The target is a bacterial DUF1232 domain-containing protein.

Target sequence: MSDLKIFHLGKRDKLRYLKLIEKINPKHKDEIVLVLGEKIQDILKEENITSIEIELINEMARFVKIFESFKNLPENIVKKILFAMSYFIDNEDEIPDIVPKYGYLDDIVVVRWIVTEINKELPEIGVA

Starting binder sequence: GESEKEIVRRAIRRARNILRAFLKAARWAIKKMRKNGSEDEEKRREIVRQIVGIAFEFLIELMDIIKQLLRRRQ

Here is the predicted structure of the unmutated complex.
């Protein structure tokens, strides 16, 4: 069992991310989902797709299903989902990863945190 | 006989190809909406959302199959 919980989402990071979430314009939802699809297609081209990447793709697709299934989501929930999607979209080339099997470790931590926040407010959705 | 690794690889390729086709259709529909004016834009956006939703539903199913196959290490 690895002790590599090195990416730790501290209180300062969470506060910073919450401020970014508040600034998200939910009118960009449709475009973000299309860009998300393009990002997923790029990952699926990889020769050695990892189980972490499979899990992240599955989580992202379930977020899209939630948008389709619940047309009246509270705006703050929509913004949290859009933040998780944008974080996943932005991950690949802006920060070069040296070890491919660890390339999405911070993404899974952020996504899990967002799921926890959503479940606190609306447990009936069950994002993950 | 085809191994589980080959099955996984084929499922990934199928997911990629289906997603590509649906995303192309969605972007083409967006271009046509802008060219024809804005009075039906919300209706066209809803159609695009449905196209994308079908693609992602299929993606969920394929990812679930891959996860199941990876769980069967035996």
């Amino acid at each position: 069992m690895s002790d590599l919980k090195i990416f730790h989402l501290g209180k300062r990071d969470k506060l910073r991310y919450l401020k970014l979430i508040e600034k998200i314009n939910p009118k960009h939802k449709d475009e973000i989902v299309l860009v998300l699809g393009e990002k997923i297609q790029d990952i699926l081209k990889e020769e050695n797709i990892t189980s972490i990447e499979i899990e992240l793709i599955n989580e992202m697709a379930r977020f899209v299903k939630i948008f389709e299934s619940f047309k009246n989501l509270p705006e703050n929930i929509v913004k949290k989902i859009l933040f998780a999607m944008s974080y996943f979209i932005d991950n690949e080339d802006e920060i070069p990863d040296i070890v491919p099997k660890y390339g999405y470790l911070d993404d899974i931590v952020v996504v899990r945190w967002i799921v926890t926040e959503i479940n606190k407010e609306l447990p009936e959705i069950g994002v993950a | 006989g085809e191994s589980e690794k080959e099955i996984v690889r084929r499922a990934i390729r199928r997911a990629r190809n289906i997603l590509r086709a649906f995303l192309k259709a969605a972007r083409w529909a967006i271009k046509k909406m802008r060219k024809n004016g804005s009075e039906d834009e919300e209706k066209r956006r809803e159609i695009v959302r449905q196209i994308v939703g079908i693609a992602f539903e299929f993606l969920i199913e394929l990812m679930d199959i891959i996860k199941q196959l990876l769980r069967r290490r035996q």

All structures and changes in binding described here are computed, and none is confirmed by measurement.

## Candidate 1: L23N

Binder L23, on helix 1, rests against target G37 and E38. In predicted binding, the L23N variant underperforms the starting design, which remains the incumbent.

N23 hydrogen-bonds to target Q41 and the G37 backbone but leaves E38, and binder R27 loses its salt bridge to target E31. The new bonds probably do not repay the cost of removing an amide from water where leucine had fitted.

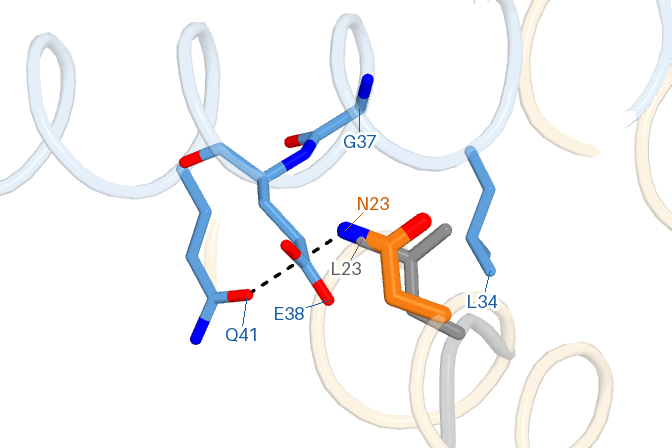
L23N beside target L34, G37, E38 and Q41, with the old side chain gray, the new one orange and the target blue. In every panel, a dashed line is a polar contact in that particular model; only those that persist from model to model count as bonds in the text.

## Candidate 2: R16T/I66L

Binder R16 lies along target L44 and K45 and hydrogen-bonds to the L44 backbone, while I66, on binder helix 2, meets target I54. The variant is predicted to lose much affinity and is dropped.

Both new residues only graze their partners. Threonine is probably too short to replace arginine's backbone bond, although the effects of the two swaps cannot be separated.

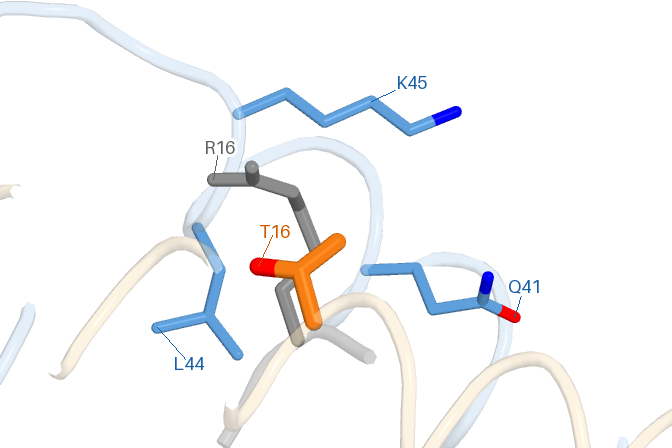
R16T with target Q41, L44 and K45.

## Candidate 3: R14Q/L70M

Neither R14 on binder helix 1 nor L70 near the end of helix 2 touches the target consistently. Once R14Q/L70M is made, the modelled interaction is strengthened, and this candidate becomes the incumbent.

M70 settles against target S51 and I54, while Q14 still has no lasting contact. Methionine's longer, flexible chain plausibly extends the interface, but a contribution from R14Q cannot be excluded.

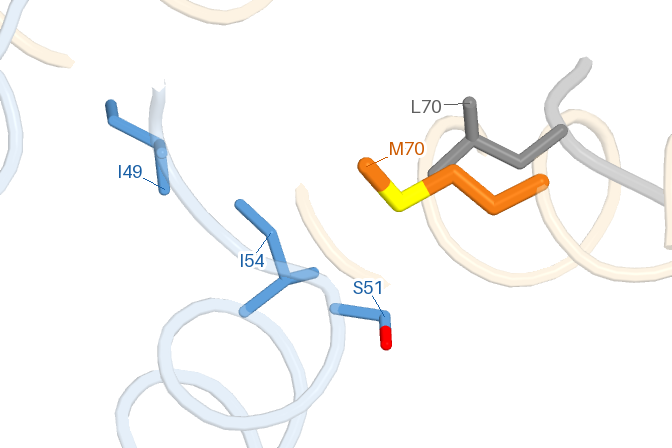
L70M with target I49, S51 and I54.

## Candidate 4: A26M

Binder A26, on helix 1, only just reaches target L34. A26M yields a binder expected to grip the target more firmly than the incumbent, and the swap is kept.

M26 lies against target D30 and L34, and binder I30 now engages both as well. The larger nonpolar side chain appears to fill space that alanine left empty.

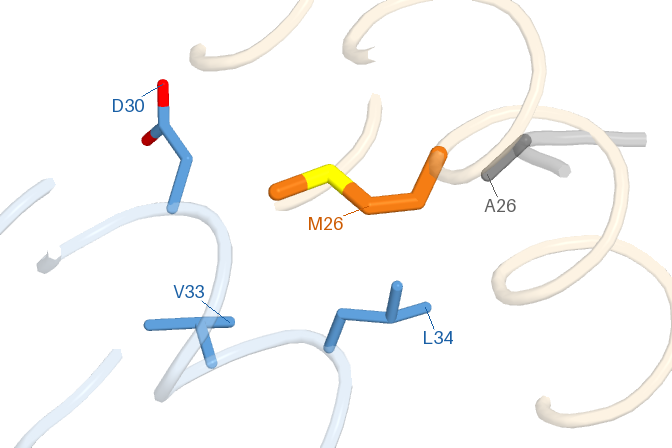
A26M with target D30, V33 and L34.

## Candidate 5: M33Q/M63L

Binder M33, on helix 1, brushes target D30, and binder M63, on helix 2, sits among target I54, I57 and N58. M33Q/M63L renders the binder less potent in predicted binding and is not retained.

Q33 has no stable contact, L63 gives up target I54, and binder L59 loses target A61. Looser packing along helix 2 could contribute, but so could the loss of methionine at position 33.

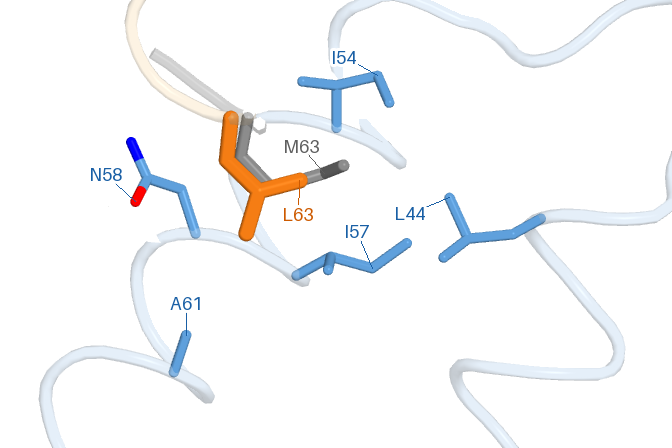
M63L with target I54, I57, N58 and A61.

## Candidate 6: R49A/M70L

On binder helix 2, R49 touches target E68 and lies near the similarly charged K71, while binder M70 covers target T50, S51 and I54. The variant's computed binding falls below that of the incumbent, which stands.

A49 scarcely reaches target E68, and L70 retains only target S51. Any relief of charge repulsion seems outweighed by lost packing, which is consistent with a useful role for M70 without proving it.

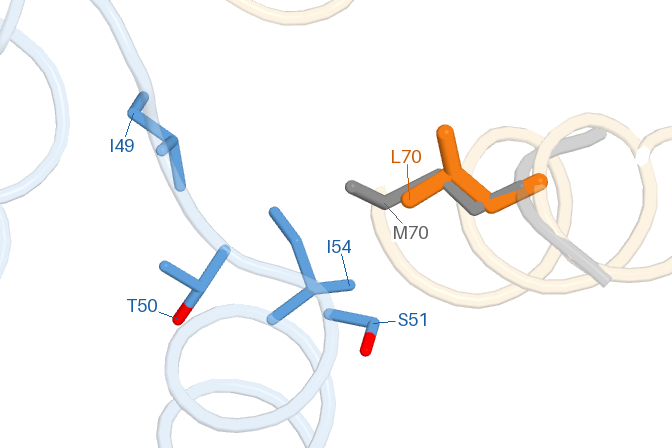
M70L with target T50, S51 and I54.

## Candidate 7: L23P

In the incumbent, binder L23 contacts target G37, E38 and Q41. The L23P variant suffers a large predicted loss of affinity and is discarded.

P23 merely skims target L34, and the distant binder M70 loses target T50 and I54. Proline lacks the backbone NH needed for helical hydrogen bonding, so it may distort helix 1 as well as remove leucine's contacts.

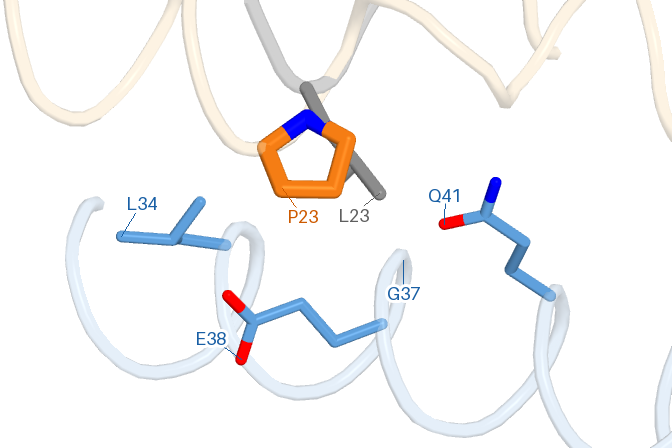
L23P with target L34, G37, E38 and Q41.

## Candidate 8: I30R/F56A

Binder I30, on helix 1, touches target D30, E31 and L34, and binder F56, on helix 2, rests on target A61 and V64. With both swaps made, the predicted interaction is roughly preserved, and the incumbent stays.

R30 forms a salt bridge with target E31 and keeps L34, while A56 meets target V64 and K65. Either the aromatic ring is dispensable or the new charge pair offsets its removal.

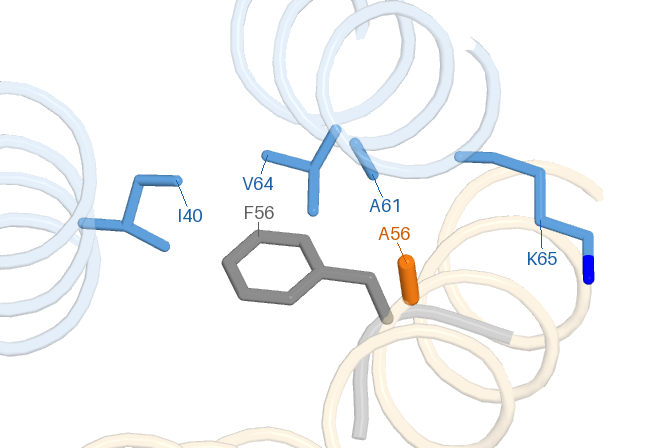
F56A with target I40, A61, V64 and K65.

## Candidate 9: I12E/M26S

On helix 1, binder I12 contacts target L44 and I49, and binder M26 contacts target D30 and L34. I12E/M26S gives a binder modelled to hold the target far less firmly, and it is set aside.

E12 retains only target I49, and S26 hardly reaches target L34. Placing a charge against one hydrophobic patch and withdrawing from another probably costs more than the salt bridges gained elsewhere return.

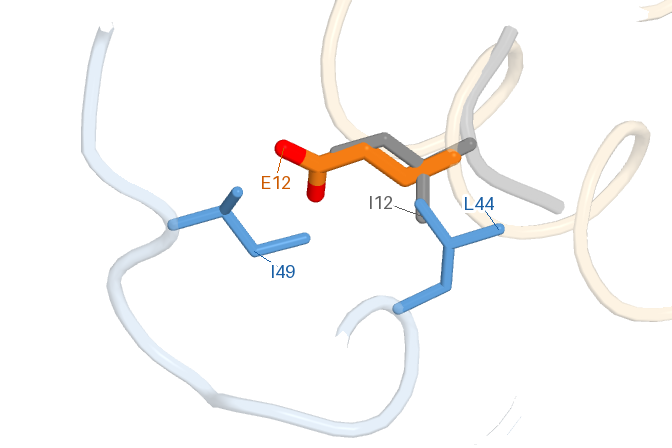
I12E with target L44 and I49.

## Candidate 10: L23K/M26L

Binder L23 covers target G37, E38 and Q41, and binder M26, a helical turn away, covers target D30 and L34. L23K/M26L makes predicted binding far weaker, so the incumbent is unchanged.

K23 touches target L34 and E38 and hydrogen-bonds to Q41 but leaves G37, while L26 loses target D30. The exposed backbone at a glycine may suit a nonpolar partner better than lysine, though the shorter reach at binder position 26 may also matter.

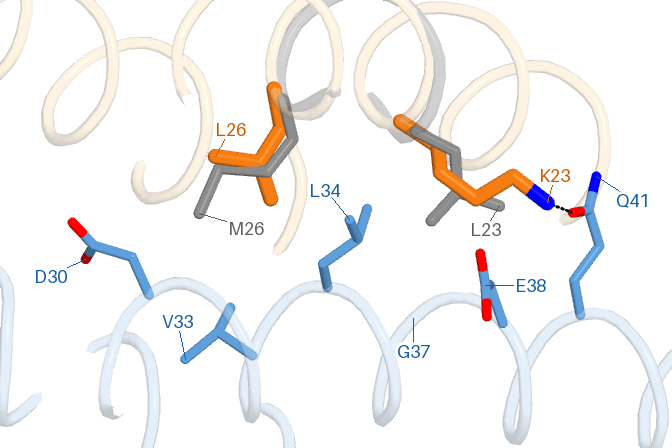
L23K/M26L with target D30, L34, G37, E38 and Q41.

## Candidate 11: L19M/K67Q

Binder L19, on helix 1, meets target I40 and Q41, and binder K67, on helix 2, meets target I54 and N58. The variant outperforms the incumbent in predicted binding and replaces it.

M19 adds target G37, while Q67 lies against target I54 and E55 and hydrogen-bonds to N58. Binder A15 and M26 also gain target L44 and V33, respectively. Closer packing and the new hydrogen bond are both plausible causes, and neither swap can be credited alone.

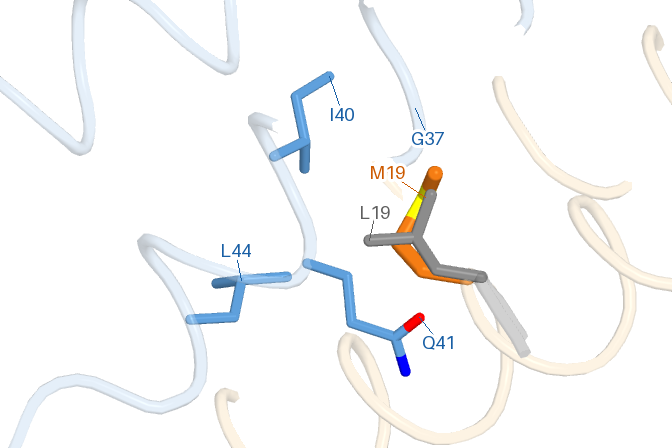
L19M with target G37, I40, Q41 and L44.

## Candidate 12: M63L

Binder M63, still against target I54, I57 and N58, is now swapped alone. The M63L variant approximately keeps its predicted affinity and is not adopted.

L63 retains the same partners, although binder L59 loses target I57 and A61. The site appears to accept either nonpolar residue. This points toward M33Q in candidate 5's decline, though the incumbent has changed since then.

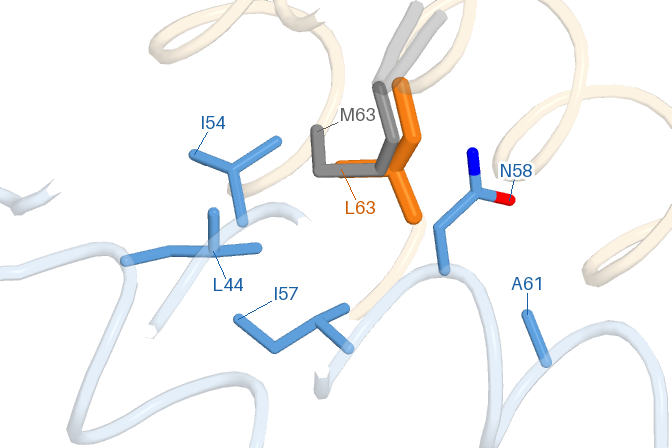
M63L with target L44, I54, I57, N58 and A61.

## Candidate 13: E57D

Binder E57, on helix 2, forms a salt bridge with target K65. After E57D, the computed interaction remains about as strong, and the incumbent keeps E57.

D57 maintains the bridge despite being one methylene shorter, which suggests that the exact length of the acid matters little here.

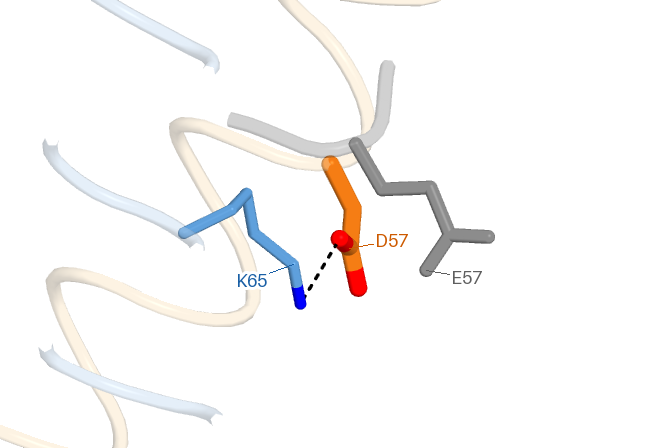
E57D with target K65.

## Candidate 14: A15Q

Binder A15, on helix 1, sits against target L44. A15Q produces a binder expected to grip far less firmly, and it is rejected.

Q15 makes only glancing contact with target Q41 and L44. Binder I12 loses target I49, binder M19 loses target I40, and binder R16 loses its hydrogen bond to the target backbone. Glutamine is probably too bulky and polar for this close approach and displaces its neighbours.

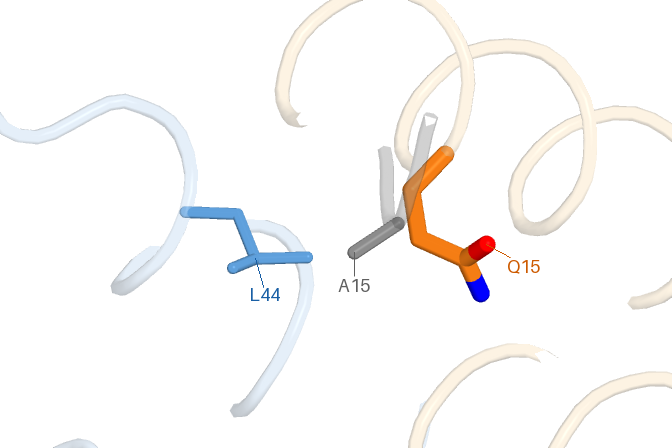
A15Q with target L44.

## Candidate 15: F56M/L59Y

In the middle of helix 2, binder F56 contacts target A61 and V64, and binder L59 contacts target I57 and A61. F56M/L59Y renders the binder far less potent in the prediction, and neither swap is kept.

The variant cannot be placed reliably on the target, so its contacts are unknown. Because position 56 tolerated alanine alongside I30R, crowding by tyrosine at 59 is the likelier cause, though this is tentative.

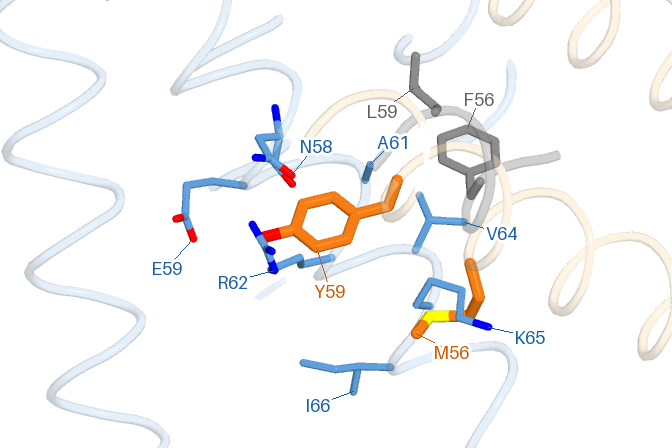
F56M/L59Y overlaid on the incumbent's pose, with target N58, A61, R62, V64 and K65.

## Candidate 16: R20N/G53E

Binder R20, on helix 1, lightly touches target Q41, and binder G53, on helix 2, lightly touches target K65. The variant's predicted binding falls far short of the incumbent's, and it is dropped.

No dependable binding arrangement emerges, so contacts cannot explain the loss. Glutamate may lack room where glycine sat, but R20N could also be responsible.

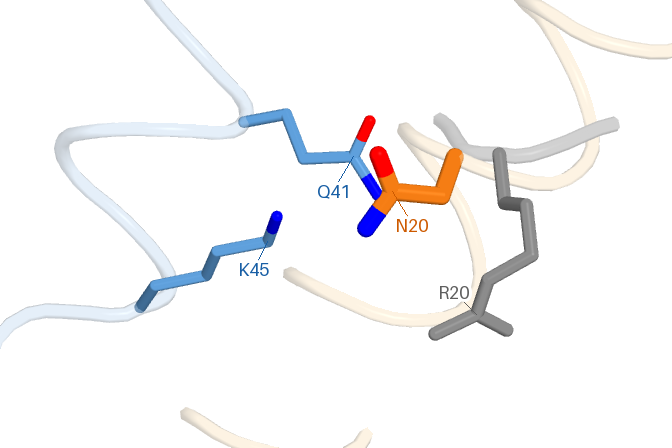
R20N overlaid on the incumbent's pose, with target Q41 and K45.

## Candidate 17: G53S/M63L

Binder G53 grazes target K65, and binder M63 contacts target I54, I57 and N58. The variant retains roughly the same computed affinity, and the incumbent stands.

S53 brushes target E68, L63 loses target I54, and binder L59 again leaves target I57 and A61. Serine seems small enough to be accommodated, and the lost contacts apparently cost little.

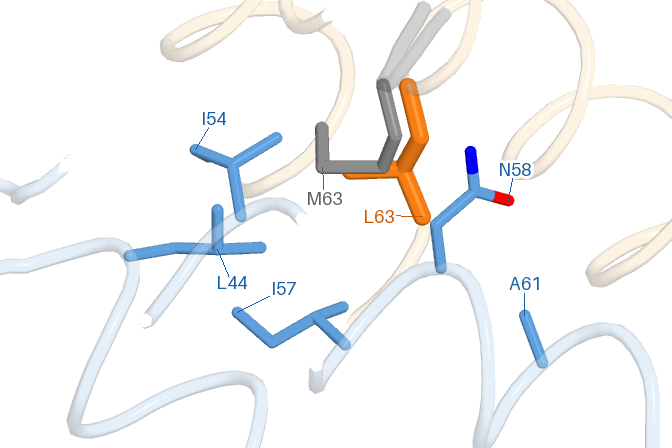
M63L beside target I54, I57, N58 and A61.

## Candidate 18: V52F

Binder V52, on helix 2, has marginal contact with target V64. Once V52F is made, the predicted interaction is severely undermined, so valine stays.

The modelled complex is too uncertain to assign contacts. A phenyl ring may collide with the target or disturb the packing between the binder's own helices, so sparse contact need not mean spare room.

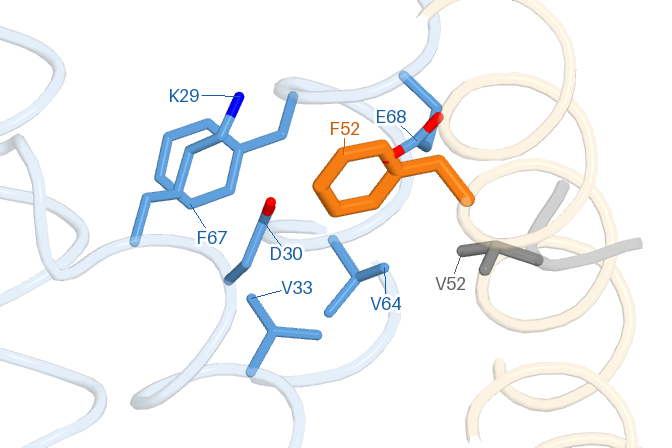
V52F overlaid on the incumbent's pose, with target D30, V33, V64, F67 and E68.

## Candidate 19: G53S/E57D

Both binder positions face target K65, G53 with a light touch and E57 with a salt bridge. G53S/E57D yields a binder predicted to grip about as firmly as the incumbent, which is retained.

S53 hydrogen-bonds to target K65 and D57 keeps the bridge. The extra bond brings no evident benefit, perhaps because water competes for the lysine.

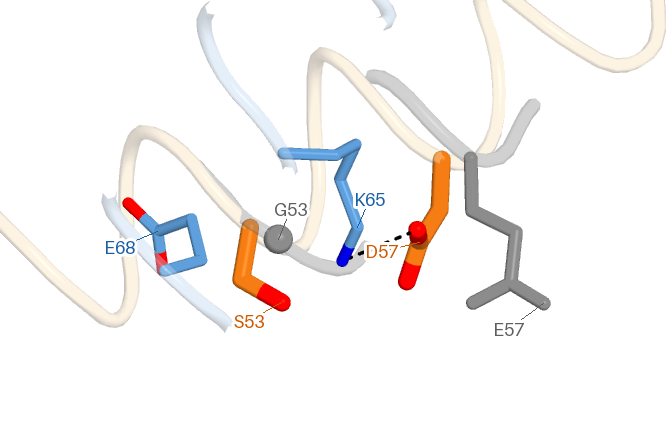
G53S/E57D with target K65 and E68.

## The final design and what the predictions favor

The best design is candidate 11, which carries R14Q/L19M/A26M/K67Q/L70M. It is predicted to bind far better than the starting design, and its interface is modelled with confidence.

Final binder sequence: GESEKEIVRRAIRQARNIMRAFLKAMRWAIKKMRKNGSEDEEKRREIVRQIVGIAFEFLIELMDIIQQLMRRRQ

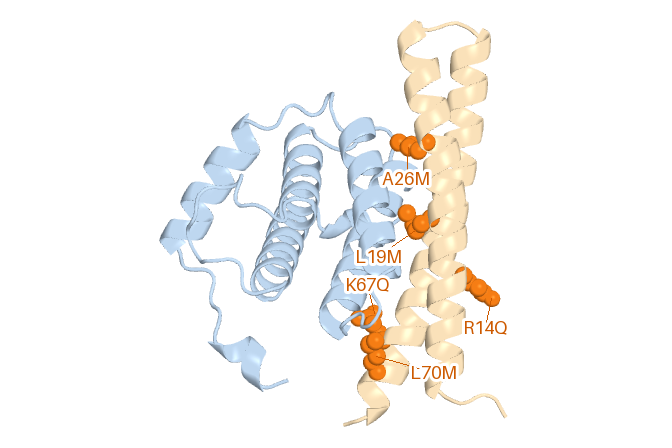
The final complex, with the target pale blue, the binder pale orange and side chains that differ from the start as orange spheres.

On binder helix 1, the predictions favor a nonpolar stripe: I12 against target I49, a small A15 against target L44, M19 and L23 around target G37 and Q41, and a long M26 over target D30, V33 and L34. On helix 2, binder F56, L59, I60, M63 and I66 cover the target face bearing I54, I57, A61 and V64, and binder M70 extends this to target T50 and S51. Every predicted gain includes a methionine that reaches more target surface, though only A26M shows this in isolation.

Polar contacts flank this core. Binder R16 hydrogen-bonds to the target L44 backbone, and binder D64 and Q67 to target N58. Binder R27, R34, E57 and D64 pair with target E38, E31, K65 and R62, respectively. Binder position 57 accepts either acid, 63 accepts leucine, and, in combined swaps, 53 accepts serine and 56 alanine.

The predictions disfavor asparagine or proline at binder position 23, glutamine at 15 and phenylalanine at 52. Paired swaps also caution, less conclusively, against charge at 12, 23 or 53, short side chains at 16 or 26, and tyrosine at 59. Overall, they favor extending nonpolar contact where there is room, keeping tight positions small, and avoiding the trade of established packing for new polar bonds.